User: How can a nanobody grip a site that mixes exposed strand backbone, hydrophobic side chains and charged residues? The target is a PqqD family protein from Bacteroidales.

Target: MRIKEEYKVREMAGEHIVVMQGRYGVDMTKVIALNETSLWLWNRLQGREFGTDDVRDLLLGEYDVDAETAERDAQAWVARLKTCNLVEE

Starting nanobody: EVQLVESGGGLVQPGGSLTLSCAASGFLVRDYYMAWYRQAPGKKRELVAGINTRGGLLYMDSVKGRFTISRDNAKNSVYLQMNSLRAEDTAVYYCATLVIEEKEAGGTVWVPGLWGQGTLVTVSS

Predicted complex (target, then binder):
Amino acid sequence: MRIKEEYKVREMAGEHIVVMQGRYGVDMTKVIALNETSLWLWNRLQGREFGTDDVRDLLLGEYDVDAETAERDAQAWVARLKTCNLVEE
Amino acid sequence: EVQLVESGGGLVQPGGSLTLSCAASGFLVRDYYMAWYRQAPGKKRELVAGINTRGGLLYMDSVKGRFTISRDNAKNSVYLQMNSLRAEDTAVYYCATLVIEEKEAGGTVWVPGLWGQGTLVTVSS
């Protein structure tokens, strides 16, 4: 999967925001605030092909977490990107 | 009764200006992330500008430098000052509250909760 290239992170009073963008036939009213970990993952993965294993490996390499927690958090992060239509397969 | 009422739309020439107003009833605008959306003919409704509860400002690239969102807590209203208007700004403009849909798993998702009826802005070309 890949983060869709039309999305960029915007800063608003110290918060980091991705705005869903309208295209013909797509309803784009959501505003997404990234927390620090999500922003870090986004910056590492933007412009790359990746899978859930890549997200898990990044979490294991940067944070003091066990493998079970990293796998669960990686799956949740990827699921959220898919639910928000922020990634292409 | 809880509602948002937009006003100030009209016909304007390219390069002109308009001020849109959004009056709230039944709640305080200071307590909500407030936003302006617009819907051009044949397009989906899109975000234009937002103002969060701390006064943080968000503008889409298409309007940045031309539009200004503001909030007047004493009048319980939100405004959109539109300058240097272009034909592509022609749309129905909607005021909305943003509410939290999801707050876990990497951040917060805000979605429109309450909408106004809309006010039409036409920029003649």

Model: It has to satisfy polar groups while covering greasy ones. In the starting model, CDR3 pairs with the backbone of target Val31 and Ala33, CDR2 covers target Met12, and framework Asp61 forms salt bridges with target Lys8 and Arg10. All structures and binding outcomes here are computed, not measured. Numbering runs sequentially along each chain and follows no antibody scheme.

User: Each step modifies the incumbent, the best binder so far. Rate E104Y with G107K as positive, negative, or null for affinity.

Model: Negative, by prediction. In the starting CDR3, Glu104 grazes target Arg80, and Gly107 lies just within reach of target Ala33, Asn35 and Arg80. The variant cannot be placed reliably, so contacts do not explain the loss.

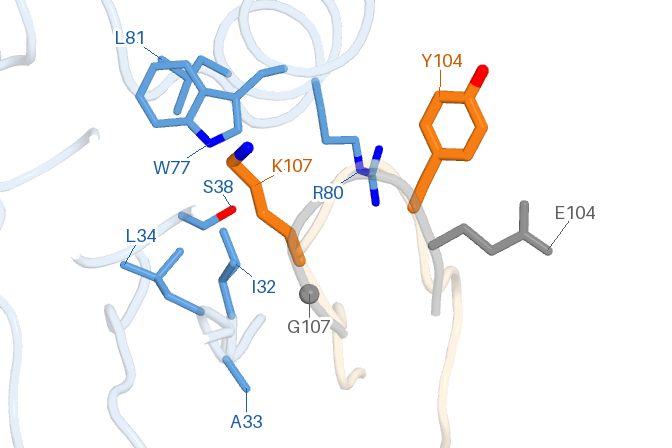
G107K and E104Y, with old side chains gray and new ones orange, near target Leu34, Trp77 and Arg80 in blue. Only one of the repeated predictions is pictured each time, with dashes for its possible hydrogen bonds; only those that persist from model to model count as bonds in the text.

User: Pick the word for the Y33F variant's binding: stronger or weaker?

Model: Stronger, in the prediction, so Phe33 joins the incumbent. Either ring at this CDR1 position rests against target Met12, and binder Leu58 now also reaches target Ile17. The replacement removes only a hydroxyl, which plausibly suits the nonpolar methionine surface.

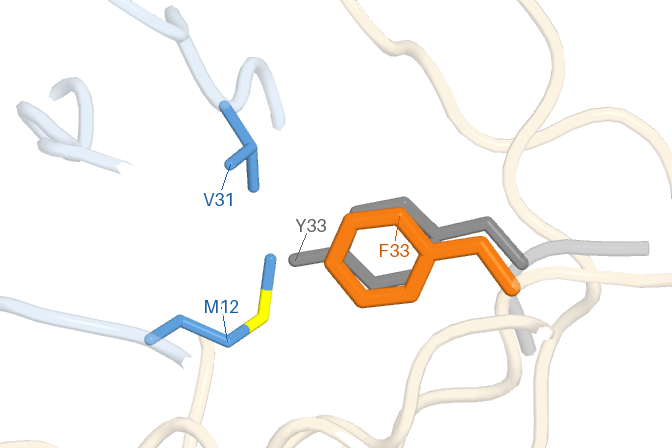
Y33F beside target Met12 and Val31.

User: I'm thinking about N52Y with Y59R. Worth it?

Model: Probably not; binding is predicted to fall. In CDR2, Tyr52 meets target Met12 as asparagine does, and position 59 only skims target Arg10 either way. Binder Leu58 loses target Ile17, but neither replacement can be singled out as the cause.

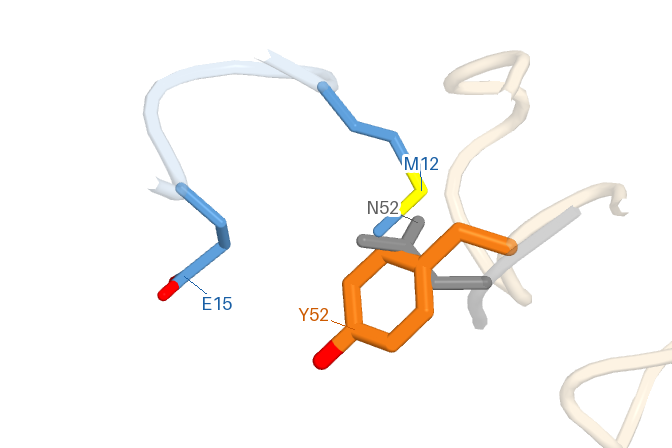
N52Y beside target Met12 and Glu15.

User: T108W with V109Y: keep or toss, binding-wise?

Model: Toss; predicted binding worsens sharply. In CDR3, position 108 keeps its backbone bond to target Ala33, while Tyr109 extends valine's contact with target Lys30 to Ile32 and Cys84. However, binder Glu101 loses its salt bridge to target Lys30, and binder Ala105 and Gly106 lose their hydrogen bonds to target Asn35. The bulky rings may push the loop out of position.

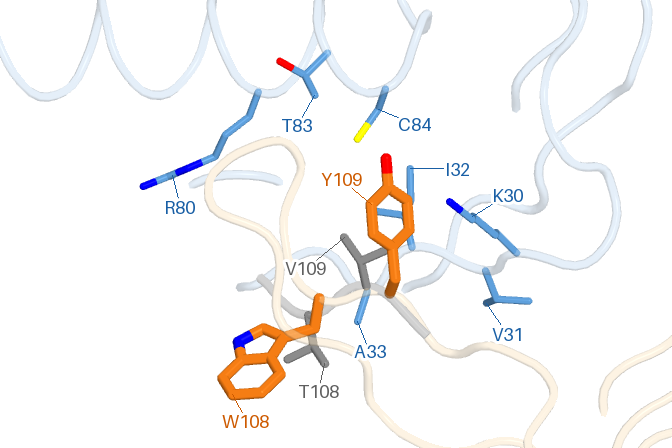
T108W and V109Y near target Lys30, Ile32, Ala33 and Cys84.

User: What verdict would you give L58F with V109Q?

Model: Unfavourable; computed binding drops steeply. The incumbent's Leu58, in CDR2, nestles among target Arg10, Met12 and Ile17, and its Val109 lies against target Lys30. The variant has no dependable pose, so a need for aliphatic side chains at these positions is only an inference.

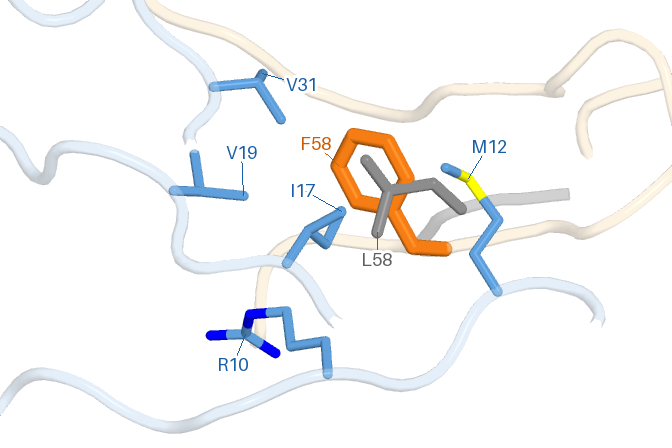
L58F among target Arg10, Met12 and Ile17.

User: Is G56H with G106A positive, negative, or null for affinity?

Model: Negative, the prediction says. His56 in CDR2 presses against target Met12 and Ala13, which glycine hardly reaches. Ala106 in CDR3 retains the backbone hydrogen bonds to target Asn35 and Ser38 and adds contact with Arg80. These added contacts leave the decline unexplained.

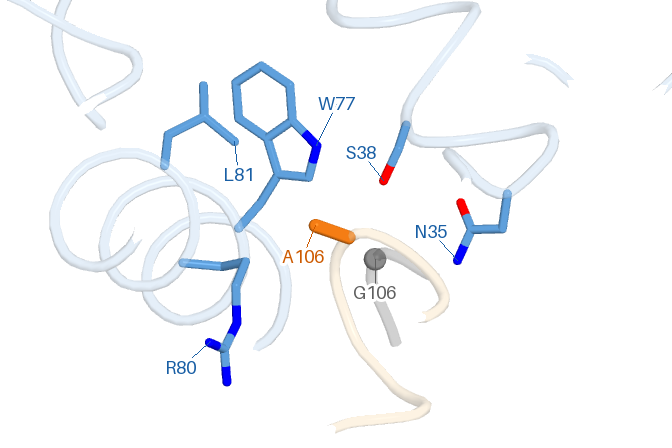
G106A near target Asn35, Ser38 and Arg80.

User: Stronger or weaker with L98G and T108I?

Model: Much weaker, as modelled. In the incumbent's CDR3, Leu98 brushes target Val31 and Thr108 pairs with the backbone of target Ala33. No trustworthy pose emerges for the variant. Glycine might loosen the base of the loop, but its effect cannot be separated from that of Ile108.

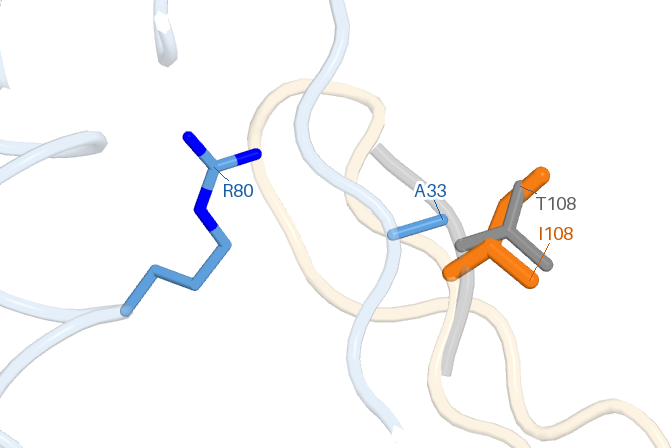
T108I near target Ala33 and Arg80.

User: Is N52T with W110Y worth making?

Model: Probably not; a large fall in binding is predicted. Binder Thr52 still touches target Met12, and Tyr110 in CDR3 keeps tryptophan's backbone bond and packing with target Val31. The losses lie elsewhere: binder Phe33, Arg54 and Pro112 part from target Met12, Glu15 and Thr29, respectively. One or both original side chains may help position their neighbours.

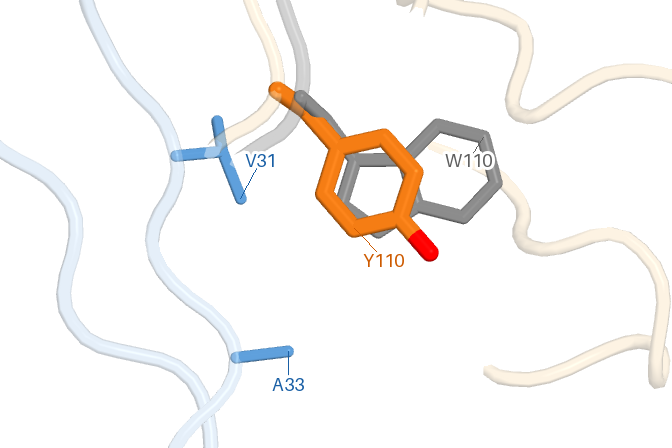
W110Y beside target Val31 and Ala33.

User: Y59S: keep or toss?

Model: Either; predicted binding is about the same, and the incumbent keeps Tyr59. Both side chains make only glancing contact with target Arg10, so the ring seems to contribute little to the interface.

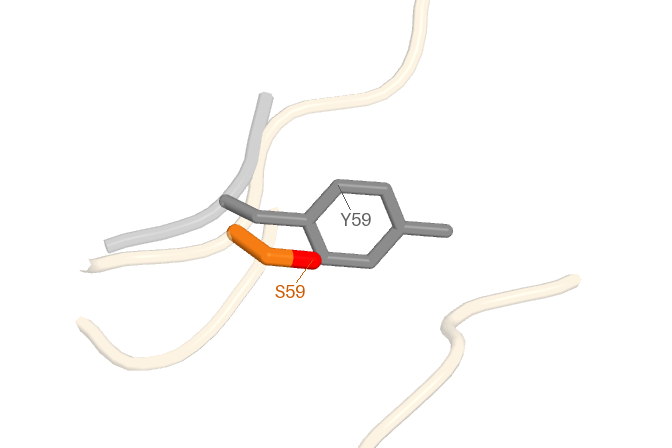
Y59S, with no target residue close enough to be drawn.

User: What is the verdict on P112V?

Model: Neutral; computed binding is flat, so Pro112 stays. This CDR3 proline leans on target Thr29, whereas valine finds no lasting partner. Binder Tyr37 also loses its hydrogen bond to that threonine, but new ones form to target Gln21, Gly22 and Arg80, perhaps offsetting the losses.

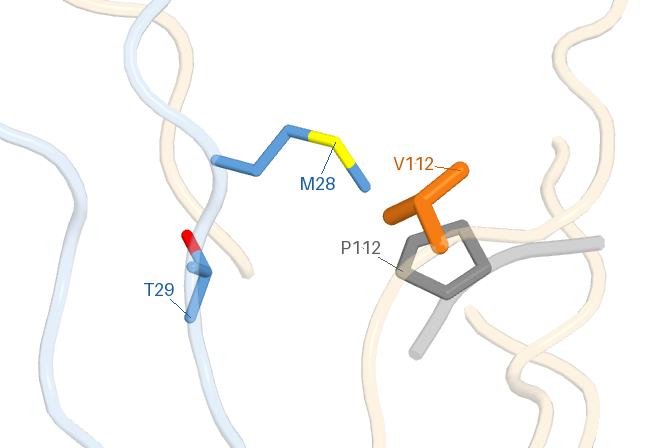
P112V near target Met28 and Thr29.

User: Rate G106H for affinity: positive, negative, or null?

Model: Null is the prediction, and Gly106 stays. Histidine preserves the backbone bonds to target Asn35 and Ser38 and adds packing against Trp77 and Arg80, to no evident benefit. This tolerance suggests that G56H is the costlier partner of G106A, though no variant isolates it.

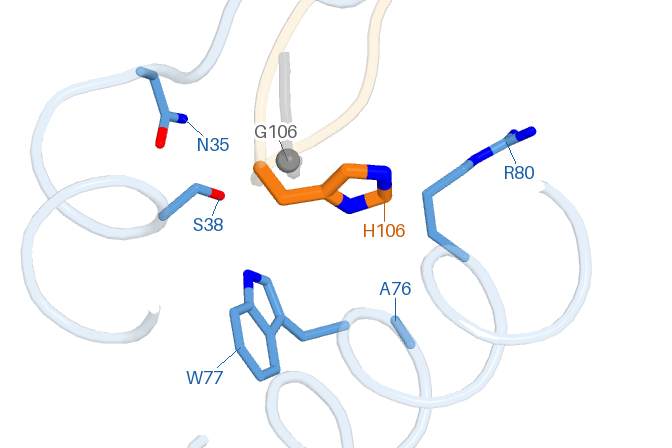
G106H near target Asn35, Ser38, Trp77 and Arg80.

User: Which word fits K103T with G107I: stronger or weaker?

Model: Stronger, by a large predicted margin, and both enter the incumbent. Ile107 keeps glycine's backbone hydrogen bond to target Arg80 and adds packing against that residue and target Leu34. Thr103, also in CDR3, just grazes target Arg80, while lysine has no steady contact.

The loop's other contacts shift too. Binder Ala105 trades target Asn35 for Ser38 and Ala76, and target Arg80 loses its salt bridge to binder Glu104 while gaining a bond to the backbone of binder Glu102. Isoleucine plausibly fills a hydrophobic gap between strand and helix, although the gain belongs to the pair.

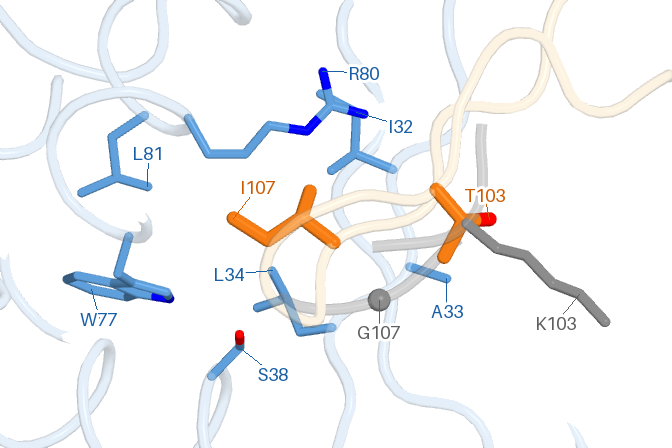
G107I and K103T near target Leu34, Trp77 and Arg80.

User: I'm considering G50D with G56R. Worth it?

Model: Probably not; binding is expected to fall a long way. Both CDR2 glycines sit at the fringe of target Met12. Arg56 now lies along target Met12 and Ala13 and forms a salt bridge with Glu15, while Asp50 edges up to target Val31. Binder Phe33, however, loses both target Met12 and Val31. Charge or crowding beside this hydrophobic patch may cost more than the salt bridge returns.

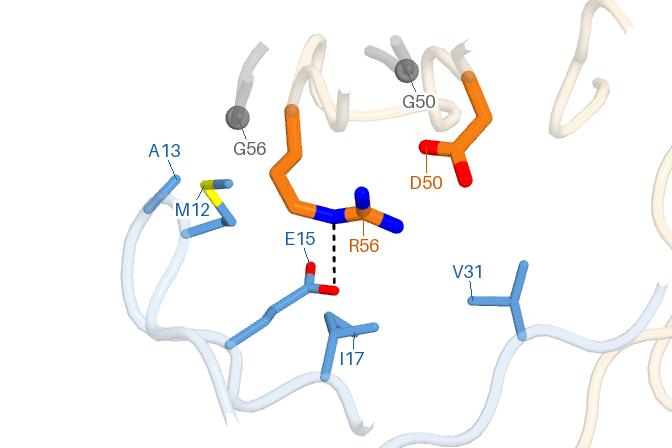
G56R and G50D near target Met12, Ala13, Glu15 and Val31.

User: Keep or toss T103E?

Model: Either; modelled binding is essentially unaffected, and the incumbent stands. Glutamate, like threonine, scarcely reaches target Arg80, and the opposite charges form no salt bridge.

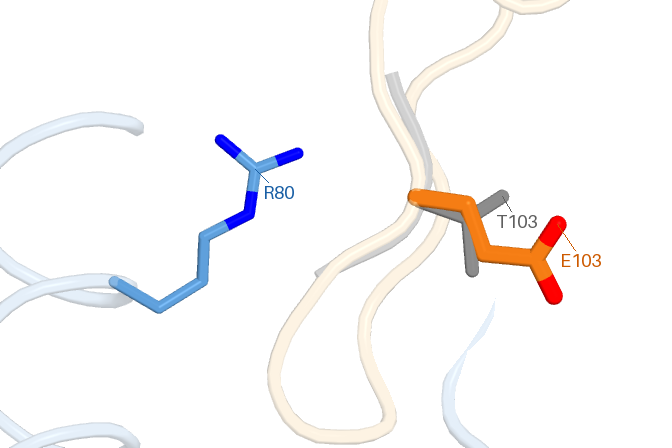
T103E near target Arg80.

User: Your verdict on V111N?

Model: Neutral; predicted binding holds level, and Val111 stays. In CDR3, valine rests against target Lys30, whereas asparagine hydrogen-bonds to it. Lysine has both a hydrocarbon stem and a polar tip, which may be why either partner serves.

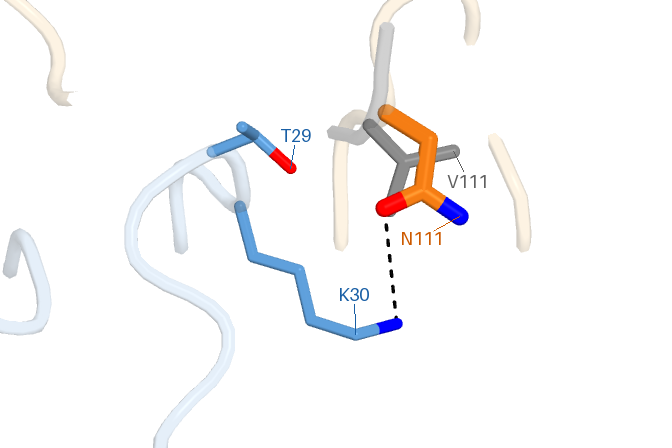
V111N beside target Thr29 and Lys30.

User: Positive, negative, or null for L58I with A105G?

Model: Negative for predicted affinity. Binder Ile58 keeps leucine's contacts with target Met12 and Ile17 and picks up Arg10, which binder Met60 loses. Gly105 in CDR3 keeps the backbone bond to target Ser38 but gives up alanine's packing against Ala76 and Arg80. The missing methyl group could explain the drop, as could the altered branching at position 58.

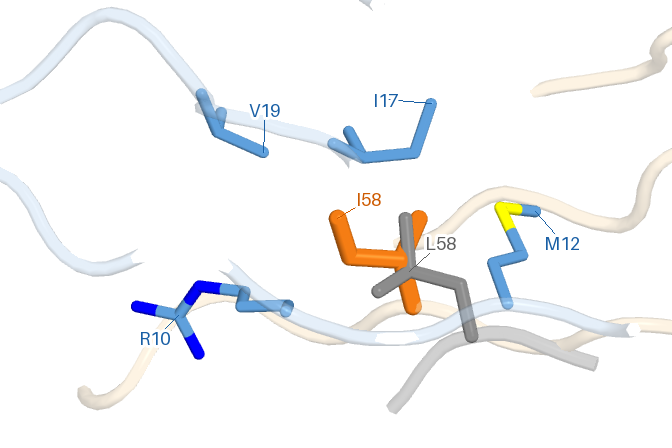
L58I among target Arg10, Met12 and Ile17.

User: E102G with T103S: stronger or weaker?

Model: Stronger, as computed, and both are carried forward. Gly102 in CDR3 keeps the backbone bond to target Arg80 while giving up glutamate's packing and salt bridge there. Ser103, like threonine, only brushes that arginine. Binder Pro112 and Trp115 regain target Thr29, while binder Lys44 leaves target Gly22. A more flexible loop may settle better, but that is an inference about the pair.

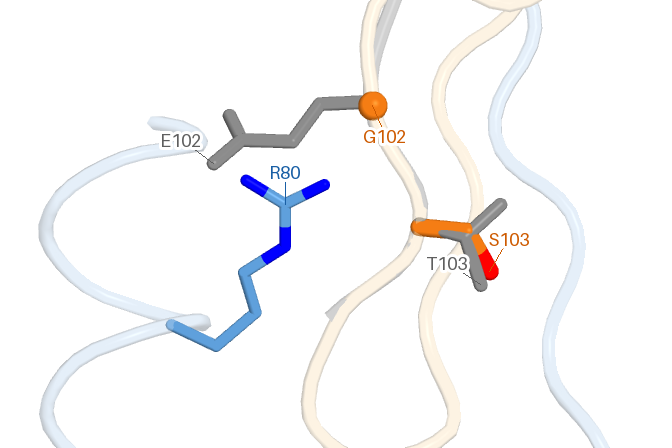
E102G and T103S near target Arg80.

User: Which design ranks highest overall?

Model: The one carrying Y33F, E102G, K103S and G107I relative to the start. It is predicted to bind far better, with a confidently modelled interface.

Final sequence: EVQLVESGGGLVQPGGSLTLSCAASGFLVRDYFMAWYRQAPGKKRELVAGINTRGGLLYMDSVKGRFTISRDNAKNSVYLQMNSLRAEDTAVYYCATLVIEGSEAGITVWVPGLWGQGTLVTVSS

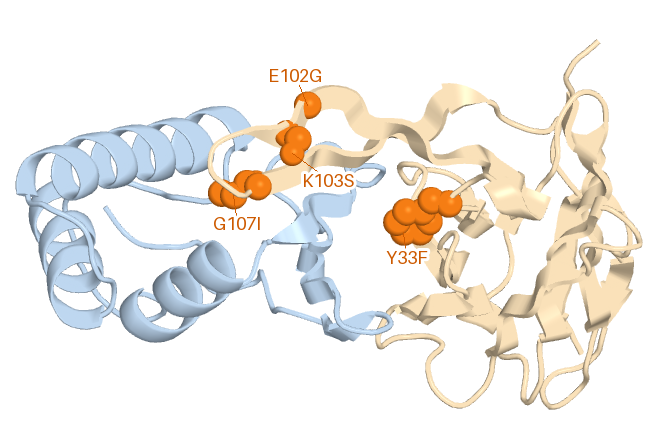
The whole final complex, with the target pale blue, the binder pale orange and side chains that differ from the start as orange spheres.

User: What does this target want from a binder?

Model: The predictions favour a CDR3 whose backbone pairs with the target, with binder Gly106, Thr108 and Trp110 bonded to target Asn35, Ala33 and Val31. The best design adds hydrophobic Ile107 against target Leu34, Trp77 and Arg80, keeps compact Ala105 against target Ala76, and has small residues at binder positions 102 and 103.

Across the target's strands, the predictions favour nonpolar cover: binder Phe33 on target Met12 and Val31, and binder Leu58 on target Arg10, Met12 and Ile17. Acidic binder residues complete the interface, with Asp61 facing target Lys8 and Arg10, and Glu101 facing target Lys30.

Binder positions 59, 103, 106, 111 and 112 each tolerate a single replacement without predicted gain. The disfavoured changes come only in pairs, so blame is less certain. They include bulk or charge at binder Gly50 and Gly56, lysine at 107, larger side chains at 108 and 109, glycine at 98 or 105, and the replacements tried at Asn52, Leu58 and Trp110. Above all, the predictions argue against adding contacts at the expense of the backbone pairing or the packing around target Met12.